# Designing a minibinder for ribosomal protein uL29

The target is the bacterial large ribosomal subunit protein uL29.

Target sequence: MLKVKDLLSLGADELKDKATKMKKELMQLRFQSMTGKLERQTAMRETKRDIARILTVIHQKNREKSK

Starting binder sequence: SRRRRRRWRRALRRSLRRLMGGRLSDVAEDIIDGRWDRVESEDDLVDLFTDIVAAIMIAEYWDGDDDEEVERFPETGAETGREFRRIVRAL

The predicted pose of the binder on its target:
Amino acid sequence: MLKVKDLLSLGADELKDKATKMKKELMQLRFQSMTGKLERQTAMRETKRDIARILTVIHQKNREKSK
Amino acid sequence: SRRRRRRWRRALRRSLRRLMGGRLSDVAEDIIDGRWDRVESEDDLVDLFTDIVAAIMIAEYWDGDDDEEVERFPETGAETGREFRRIVRAL
């Protein structure tokens, strides 16, 4: 599980790549859920939560550039 | 001032709980904890509220298969952020 404080130390491009990777992971989990092969039922929710954290930090960094 | 910042933090938490209909998620708490030191102005506070609303929508309401939906959540955050600013100004 990611933490916002740790994400703030990453660059915007690195965060974008991390978000893309996690969106791909979410798609794999979604497929596993649809086919009844997902063992940990909280995995999709946890992945969405981490994506939300990453995007929040991207927004913060974008505002800091506009200053 | 420390007193103003305490009022701001309480108002932020109360408004988010009201909007979400319950207790704050761990995502919301993590964002508050990680970004609070960067809140110095009313604009910073409203921006934080707006970002938290968008994050909650991604974490709880996005179904995971429509990337275009994710891009619309910041707009919802901005709409609720304007109401939150009115609340903050009335403190």
């Amino acid at each position: 599980m990611l933490k916002v404080k740790d994400l703030l130390s990453l660059g915007a491009d690195e965060l974008k790549d991390k978000a893309t990777k996690m969106k791909k992971e979410l798609m794999q989990l979604r497929f596993q859920s649809m086919t009844g092969k997902l063992e940990r039922q909280t995995a999709m929710r946890e992945t969405k939560r981490d994506i939300a954290r990453i995007l929040t930090v991207i927004h913060q960094k974008n505002r800091e550039k506009s200053k | 001032s420390r007193r103003r910042r305490r009022r701001w933090r309480r108002a932020l938490r109360r408004s988010l709980r009201r909007l979400m209909g319950g207790r704050l998620s761990d995502v919301a708490e993590d964002i508050i904890d990680g970004r609070w030191d960067r809140v110095e102005s009313e604009d910073d506070l409203v921006d934080l509220f707006t970002d938290i609303v968008a994050a909650i929508m991604i974490a709880e309401y996005w179904d995971g298969d429509d990337d275009e939906e994710v891009e619309r959540f910041p707009e919802t955050g901005a709409e609720t952020g304007r109401e939150f600013r009115r609340i903050v100004r009335a403190l």

Every structure and binding outcome here is a computed prediction, not a measurement.

## Binder helix 4 and the loops

Trial 1 mutates proline 74 to tyrosine and threonine 80 to lysine. When these mutations enter the starting design, predicted binding improves. Both sit in binder helix 4. Pro74 only grazes the target's His59, whereas the broad ring of Tyr74 rests against it. Position 80 has no lasting contact in either form, so the tyrosine is the likelier contributor, though it is not tested alone. Elsewhere, binder Trp62 and Asp67 pick up target Lys23. The pair is kept in the baseline, the best design so far.

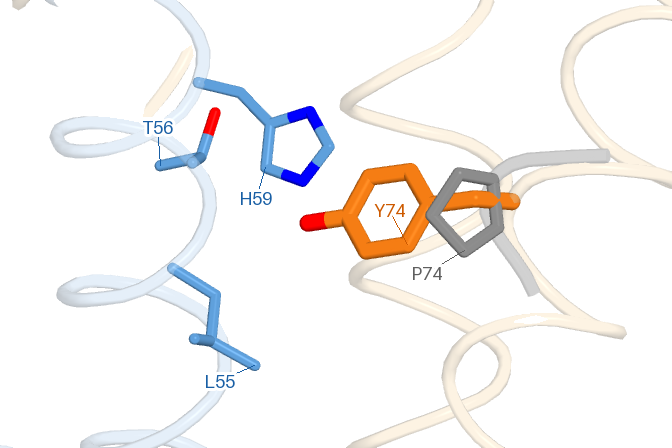
Proline 74 to tyrosine, with the old side chain in gray, the new one in orange, and target Leu55, Thr56 and His59 in blue. These views use one predicted model apiece and draw its polar contacts as dashes; the discussion ignores those that don't recur across predictions.

Trial 2 changes two loop residues, serine 25 to tyrosine and glycine 64 to methionine. Per the model, binding falls below the baseline. Tyr25 finds no stable partner, but Met64 lies against target Leu26, Met27 and Arg30, where glycine made little contact. That added packing does not explain the loss. Perhaps the loop needs glycine's flexibility, or the tyrosine carries a cost of its own.

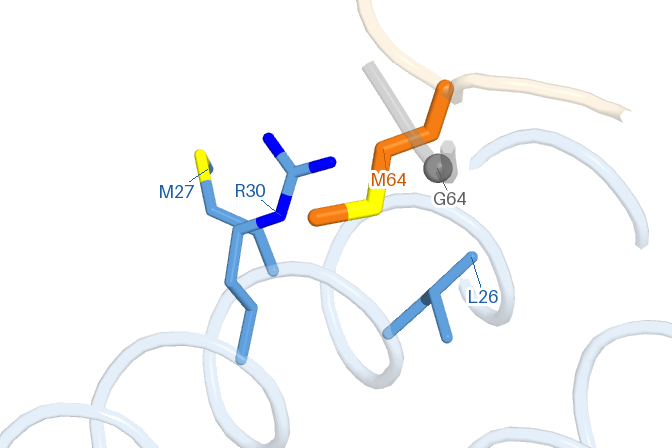
Glycine 64 to methionine, with target Leu26, Met27 and Arg30.

## Around target Thr56 and Arg63

Trial 3 combines isoleucine 31 to glutamine with aspartate 47 to methionine. The calculations indicate that the pair disfavors complex formation. In binder helix 2, Ile31 packs against target Thr56; glutamine hydrogen-bonds to it instead and touches target Val4. In helix 3, Met47 stays against target Arg63 but cannot form the aspartate's salt bridge. Taking a polar amide out of water may cost more than its hydrogen bond returns, but either mutation could be responsible.

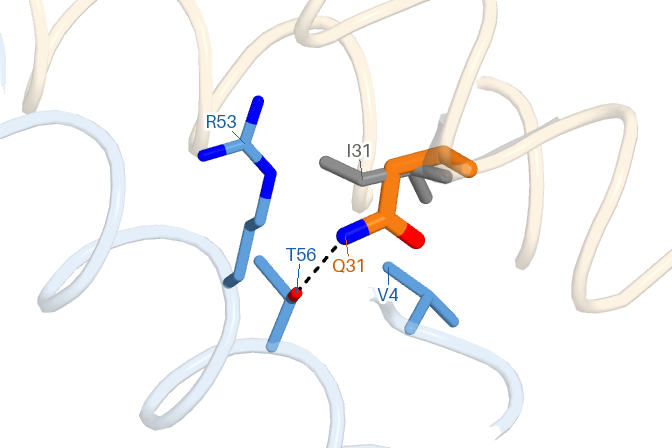
Isoleucine 31 to glutamine, with target Val4, Arg53 and Thr56.

Trial 4 mutates aspartate 47 to alanine alone. The thing to know is that it strengthens the predicted interaction. Alanine still touches target Arg63 without the salt bridge, while binder Asp26 gains a bridge to target Arg49 and binder Arg38 settles against target Gln60. One reading is that the bridge adds little, since binder Asp51 is also placed to pair with Arg63. Losing it is therefore unlikely to explain trial 3. Ala47 joins the baseline.

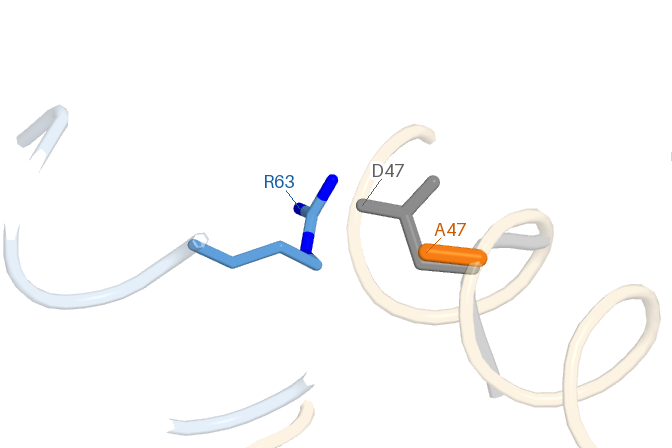
Aspartate 47 to alanine, beside target Arg63.

## The target's amino terminus

Trial 5 pairs aspartate 30 to serine with alanine 55 to glycine. The predicted verdict: a far worse binder. Asp30, in binder helix 2, nestles against target Lys3 and Val4, hydrogen-bonds to the Val4 backbone and forms a salt bridge with target Arg53. Serine, shorter and uncharged, keeps almost none of this. Position 55 hardly meets the target either way, but glycine may loosen helix 3, so both mutations could contribute.

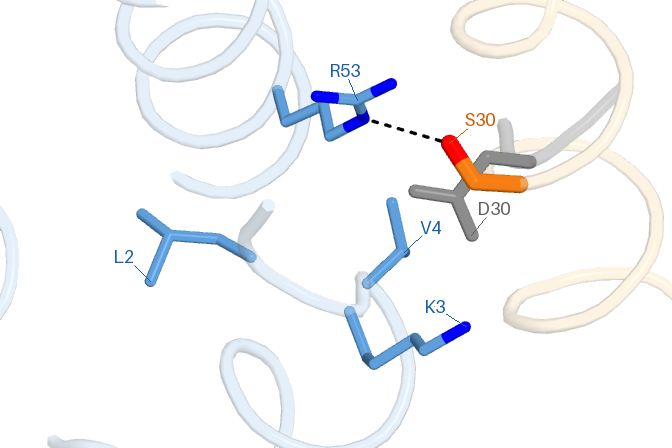
Aspartate 30 to serine, with target Leu2, Lys3, Val4 and Arg53.

Trial 6 changes glycine 34 to aspartate, one turn further along helix 2. This variant is expected to bind far less strongly. Where glycine only brushes the surface, Asp34 presses against target Val4 and Lys5 and hydrogen-bonds to the Lys5 backbone. Meanwhile, binder Asp30 loses its hold on target Lys3 and Val4, including the backbone hydrogen bond. The new contacts seem to displace more valuable ones.

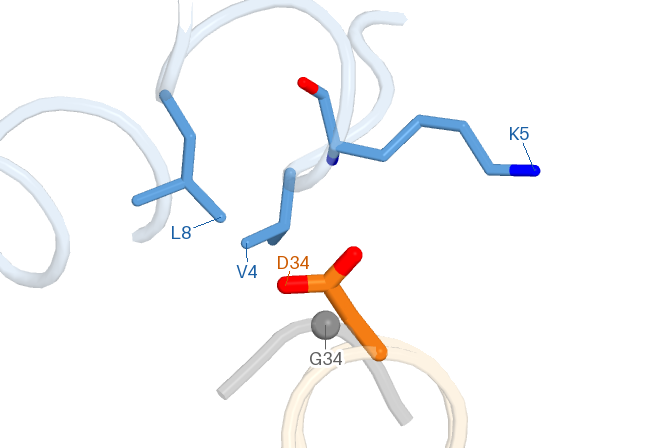
Glycine 34 to aspartate, with target Val4, Lys5 and Leu8.

## The loop facing target Met27 and Arg30

Trial 7 mutates aspartate 65 to glutamate. When this mutation enters the baseline, predicted binding is essentially unchanged. The longer acid stays against target Met27 but loses the salt bridge to target Arg30. Contacts also shift around distant binder Arg35, with no evident net effect. The baseline keeps Asp65.

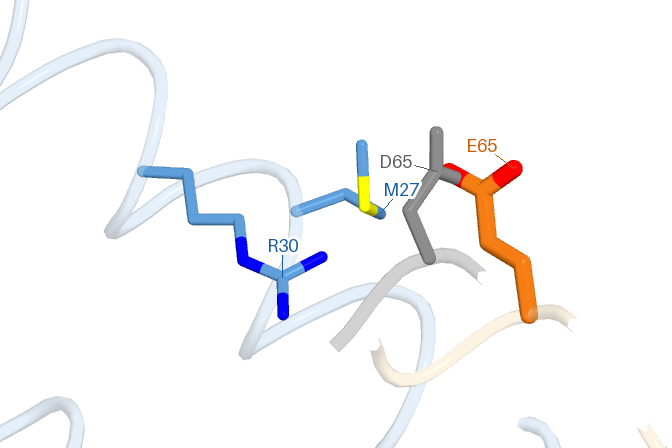
Aspartate 65 to glutamate, with target Met27 and Arg30.

## Along the target's last helix and beside Val4

Trial 8 introduces arginine 35 to leucine and valine 70 to isoleucine. Per the model, binding rises above the baseline. In binder helix 2, Arg35 hydrogen-bonds to target Thr56 and Gln60. Leucine gives up those bonds, stays against Gln60 and adds packing with target Val4 and Leu8, a nonpolar patch suited to its hydrocarbon side chain. In helix 4, the larger Ile70 rests on target Leu55, which valine scarcely reaches. Better burial of nonpolar surface plausibly explains the gain, though neither mutation is isolated. Both are carried forward.

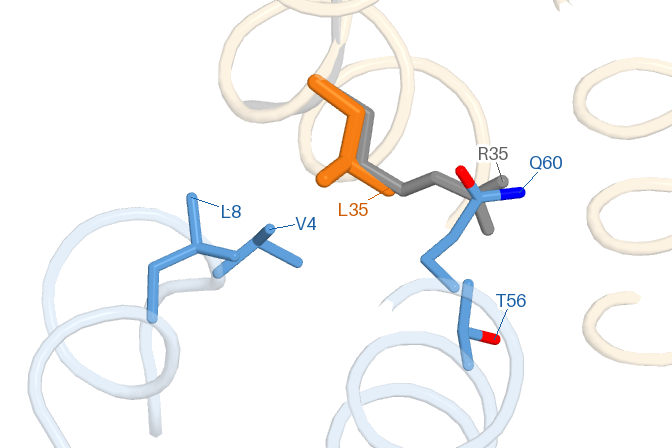
Arginine 35 to leucine, with target Val4, Leu8, Thr56 and Gln60.

Trial 9 mutates isoleucine 31 to tyrosine and alanine 59 to leucine. The calculations indicate that this strongly disfavors complex formation. Tyr31 spreads from target Thr56 onto Val4 and Arg53 and hydrogen-bonds to the target backbone at Ala52 and Arg53. Leu59, in helix 3, touches target Arg45 as well as Arg49. However, binder Asp30 loses target Lys3, and binder Glu60 loses its bridge to Arg49. The added bulk may crowd neighbors that were already well placed.

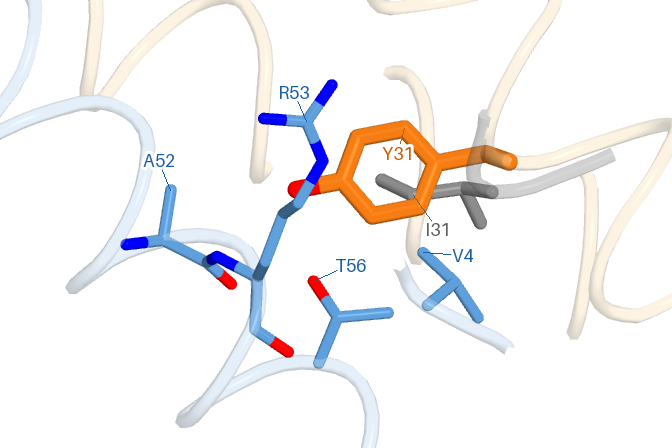
Isoleucine 31 to tyrosine, with target Val4, Ala52, Arg53 and Thr56.

Trial 10 combines alanine 55 to proline with glycine 64 to alanine. The point to note is that the pair greatly weakens the predicted interaction. Both original residues only skim the target, and the variant cannot be placed on it reliably, so there are no new contacts to interpret. Proline lacks a backbone amide hydrogen and may disrupt helix 3, while alanine may restrict the loop.

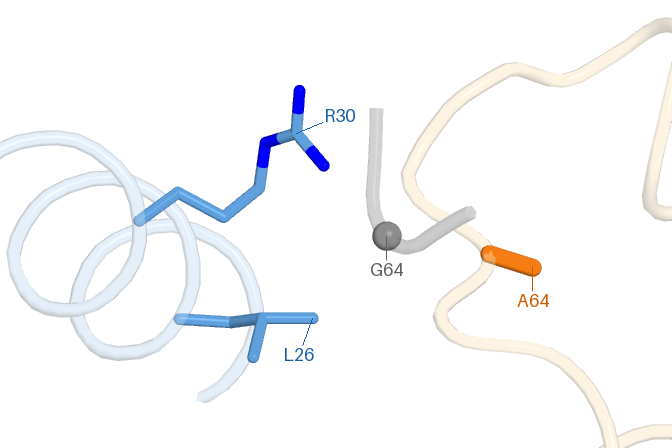
Glycine 64 to alanine, with the variant laid onto the earlier design's pose beside target Leu26 and Arg30.

Trial 11 changes aspartate 51 to proline, also in helix 3. The prediction: probably a neutral change. Asp51 touches target His59, hydrogen-bonds to Gln60 and forms a salt bridge with Arg63. Proline drops the polar interactions and lies against target Thr56 and His59, while binder Asp44 takes up a bridge to Arg63, which may compensate. Proline is thus not ruled out everywhere in this helix. Asp51 stays in the baseline.

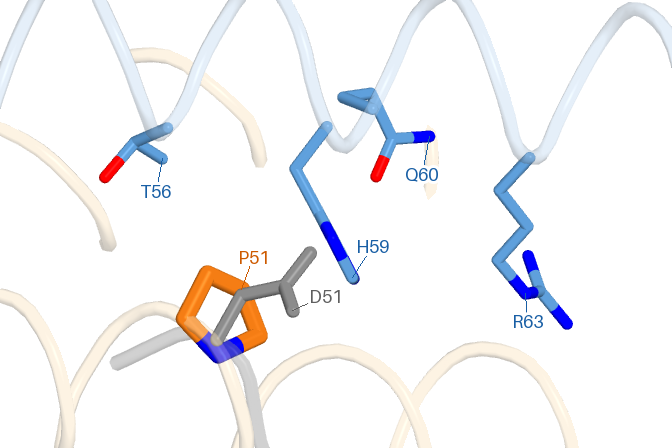
Aspartate 51 to proline, with target Thr56, His59, Gln60 and Arg63.

## Binder helix 2 at the target's amino terminus

Trial 12 pairs isoleucine 31 to serine with glycine 34 to glutamate. The variant is expected to bind about as strongly as the baseline. Ser31 largely lets go of target Thr56, while Glu34 lies against target Val4 and Lys5. Binder Leu35 loses Val4 and binder Asp30 loses target Lys3, but unlike in trial 6, Asp30 keeps its backbone hydrogen bond. Glutamate's longer reach, or room freed by serine, may let an acid fit here. Neither mutation is kept.

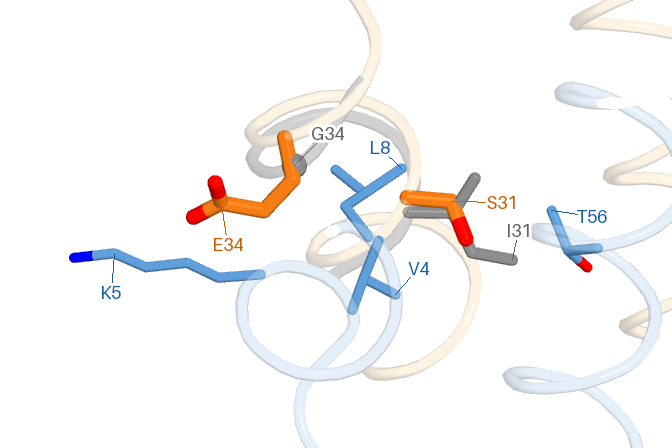
Glycine 34 to glutamate and isoleucine 31 to serine, with target Val4, Lys5, Leu8 and Thr56.

Trial 13 mutates aspartate 30 to arginine and alanine 55 to glycine. When these enter the baseline, predicted binding weakens. Arg30 only grazes target Met1, Lys3 and Val4, losing the backbone hydrogen bond and the bridge to target Arg53. Gly55, like alanine, makes little contact. A positive side chain seems ill suited to this basic site, though the contacts do not explain why the loss is smaller than with serine. Both trials include Gly55, whose share remains unknown.

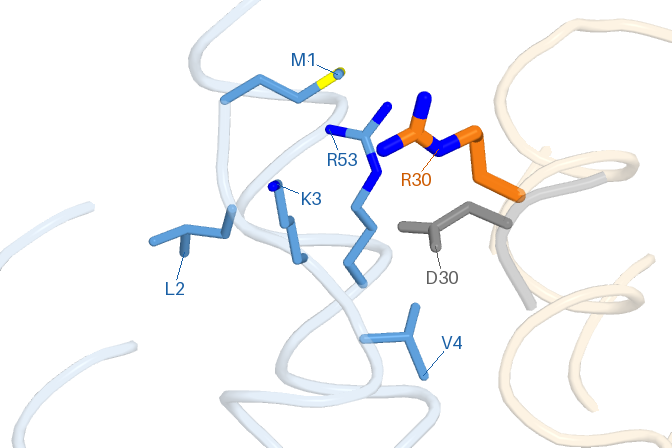
Aspartate 30 to arginine, with target Met1, Leu2, Lys3, Val4 and Arg53.

## Around target Lys67 and Arg30

Trial 14 combines aspartate 44 to arginine with aspartate 65 to glutamate. Per the model, binding moves neither up nor down. In helix 3, Arg44 gives up the aspartate's salt bridge to target Lys67 and brings a like charge near target Arg63. In the loop, Glu65 leaves target Met27 to form a bridge with target Arg30. The effects could cancel, or both could be small. The baseline stands.

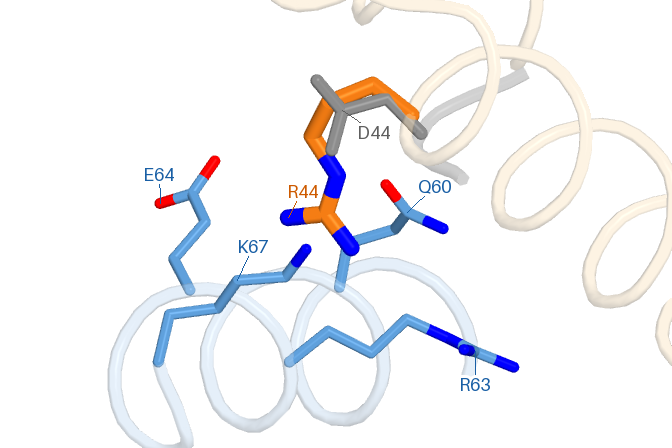
Aspartate 44 to arginine, with target Gln60, Arg63, Glu64 and Lys67.

Trial 15 tests aspartate 65 to glutamate alone, now in a baseline containing Leu35 and Ile70. The calculations indicate that it is neutral toward complex formation. Glu65 again trades target Met27 for packing and a salt bridge with Arg30, and it is not kept. Since this brings no clear gain, Arg44 probably costs little in trial 14. Water may screen these charges enough to make their pairing unimportant.

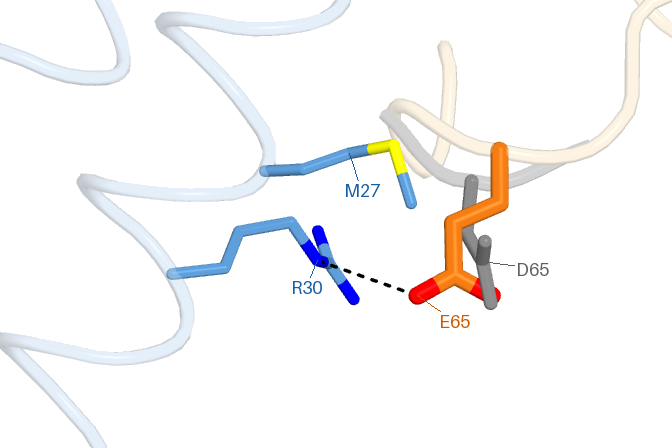
Aspartate 65 to glutamate, beside target Met27 and Arg30.

## Around target Ala52 and Arg53

Trial 16 mutates aspartate 30 to leucine and isoleucine 58 to leucine. This variant is predicted to bind far less strongly. Leu30 resembles aspartate in shape, but its side chain can neither accept a hydrogen bond from target Val4 nor pair with Arg53, and it rests on target Met1 instead. In helix 3, Leu58 extends its packing from target Ala52 to Lys48 and Ile51, while binder Glu60 loses a bridge to target Arg45. Leu58 may contribute, but the missing carboxylate is the thread shared with trials 5 and 13.

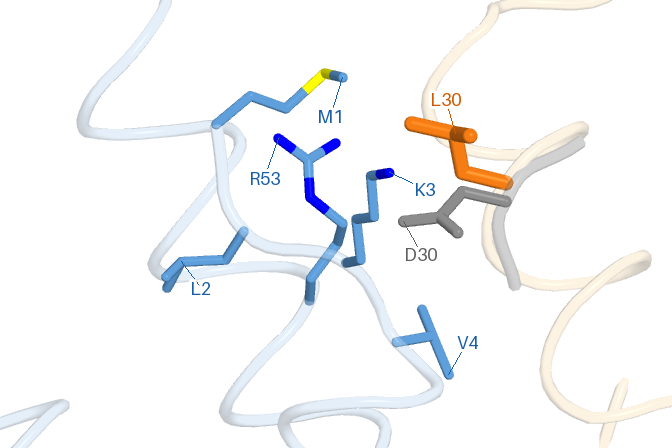
Aspartate 30 to leucine, with target Met1, Leu2, Lys3, Val4 and Arg53.

## The whole interface

The best design is the baseline reached in trial 8, predicted to bind far better than the start. Its new residues are Leu35, Ala47, Ile70, Tyr74 and Lys80.

Final binder sequence: SRRRRRRWRRALRRSLRRLMGGRLSDVAEDIIDGLWDRVESEDDLVALFTDIVAAIMIAEYWDGDDDEEIERFYETGAEKGREFRRIVRAL

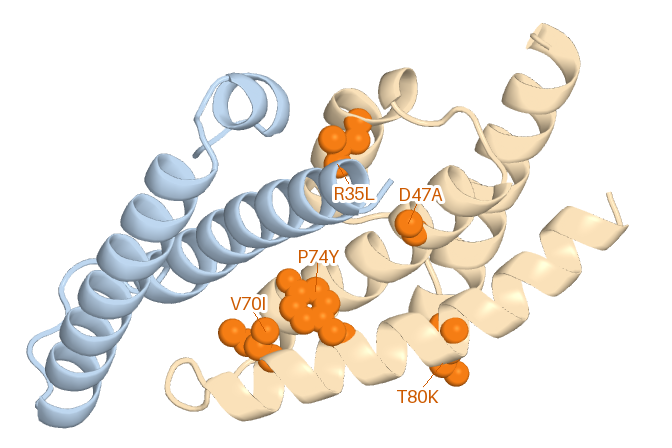
The final complex, with the target in pale blue, the binder in pale orange, and side chains that differ from the start as orange spheres.

The predictions favor an aspartate at binder position 30, linking the target's Val4 backbone to its Arg53. Every variant that replaces it fares worse, although each carries a second mutation. They also favor nonpolar or aromatic packing: leucine at 35 against target Val4 and Leu8, isoleucine at 70 against target Leu55, and tyrosine at 74 against target His59, all introduced in paired mutations. Alanine at 47 is the only gain shown in isolation.

Binder Ile58 and Trp62 supply further packing, and binder Glu60, Asp63 and Asp67 meet basic target residues, though none is tested alone. The salt bridges made from binder positions 44, 47, 51 and 65 appear individually dispensable, so this basic target does not reward every acid.

The predictions disfavor aspartate at binder position 34 and, less certainly, added bulk at 31 and 59, glycine or proline at 55, and replacement of Gly64. Above all, they favor adding contacts in ways that leave binder Asp30 seated against the target.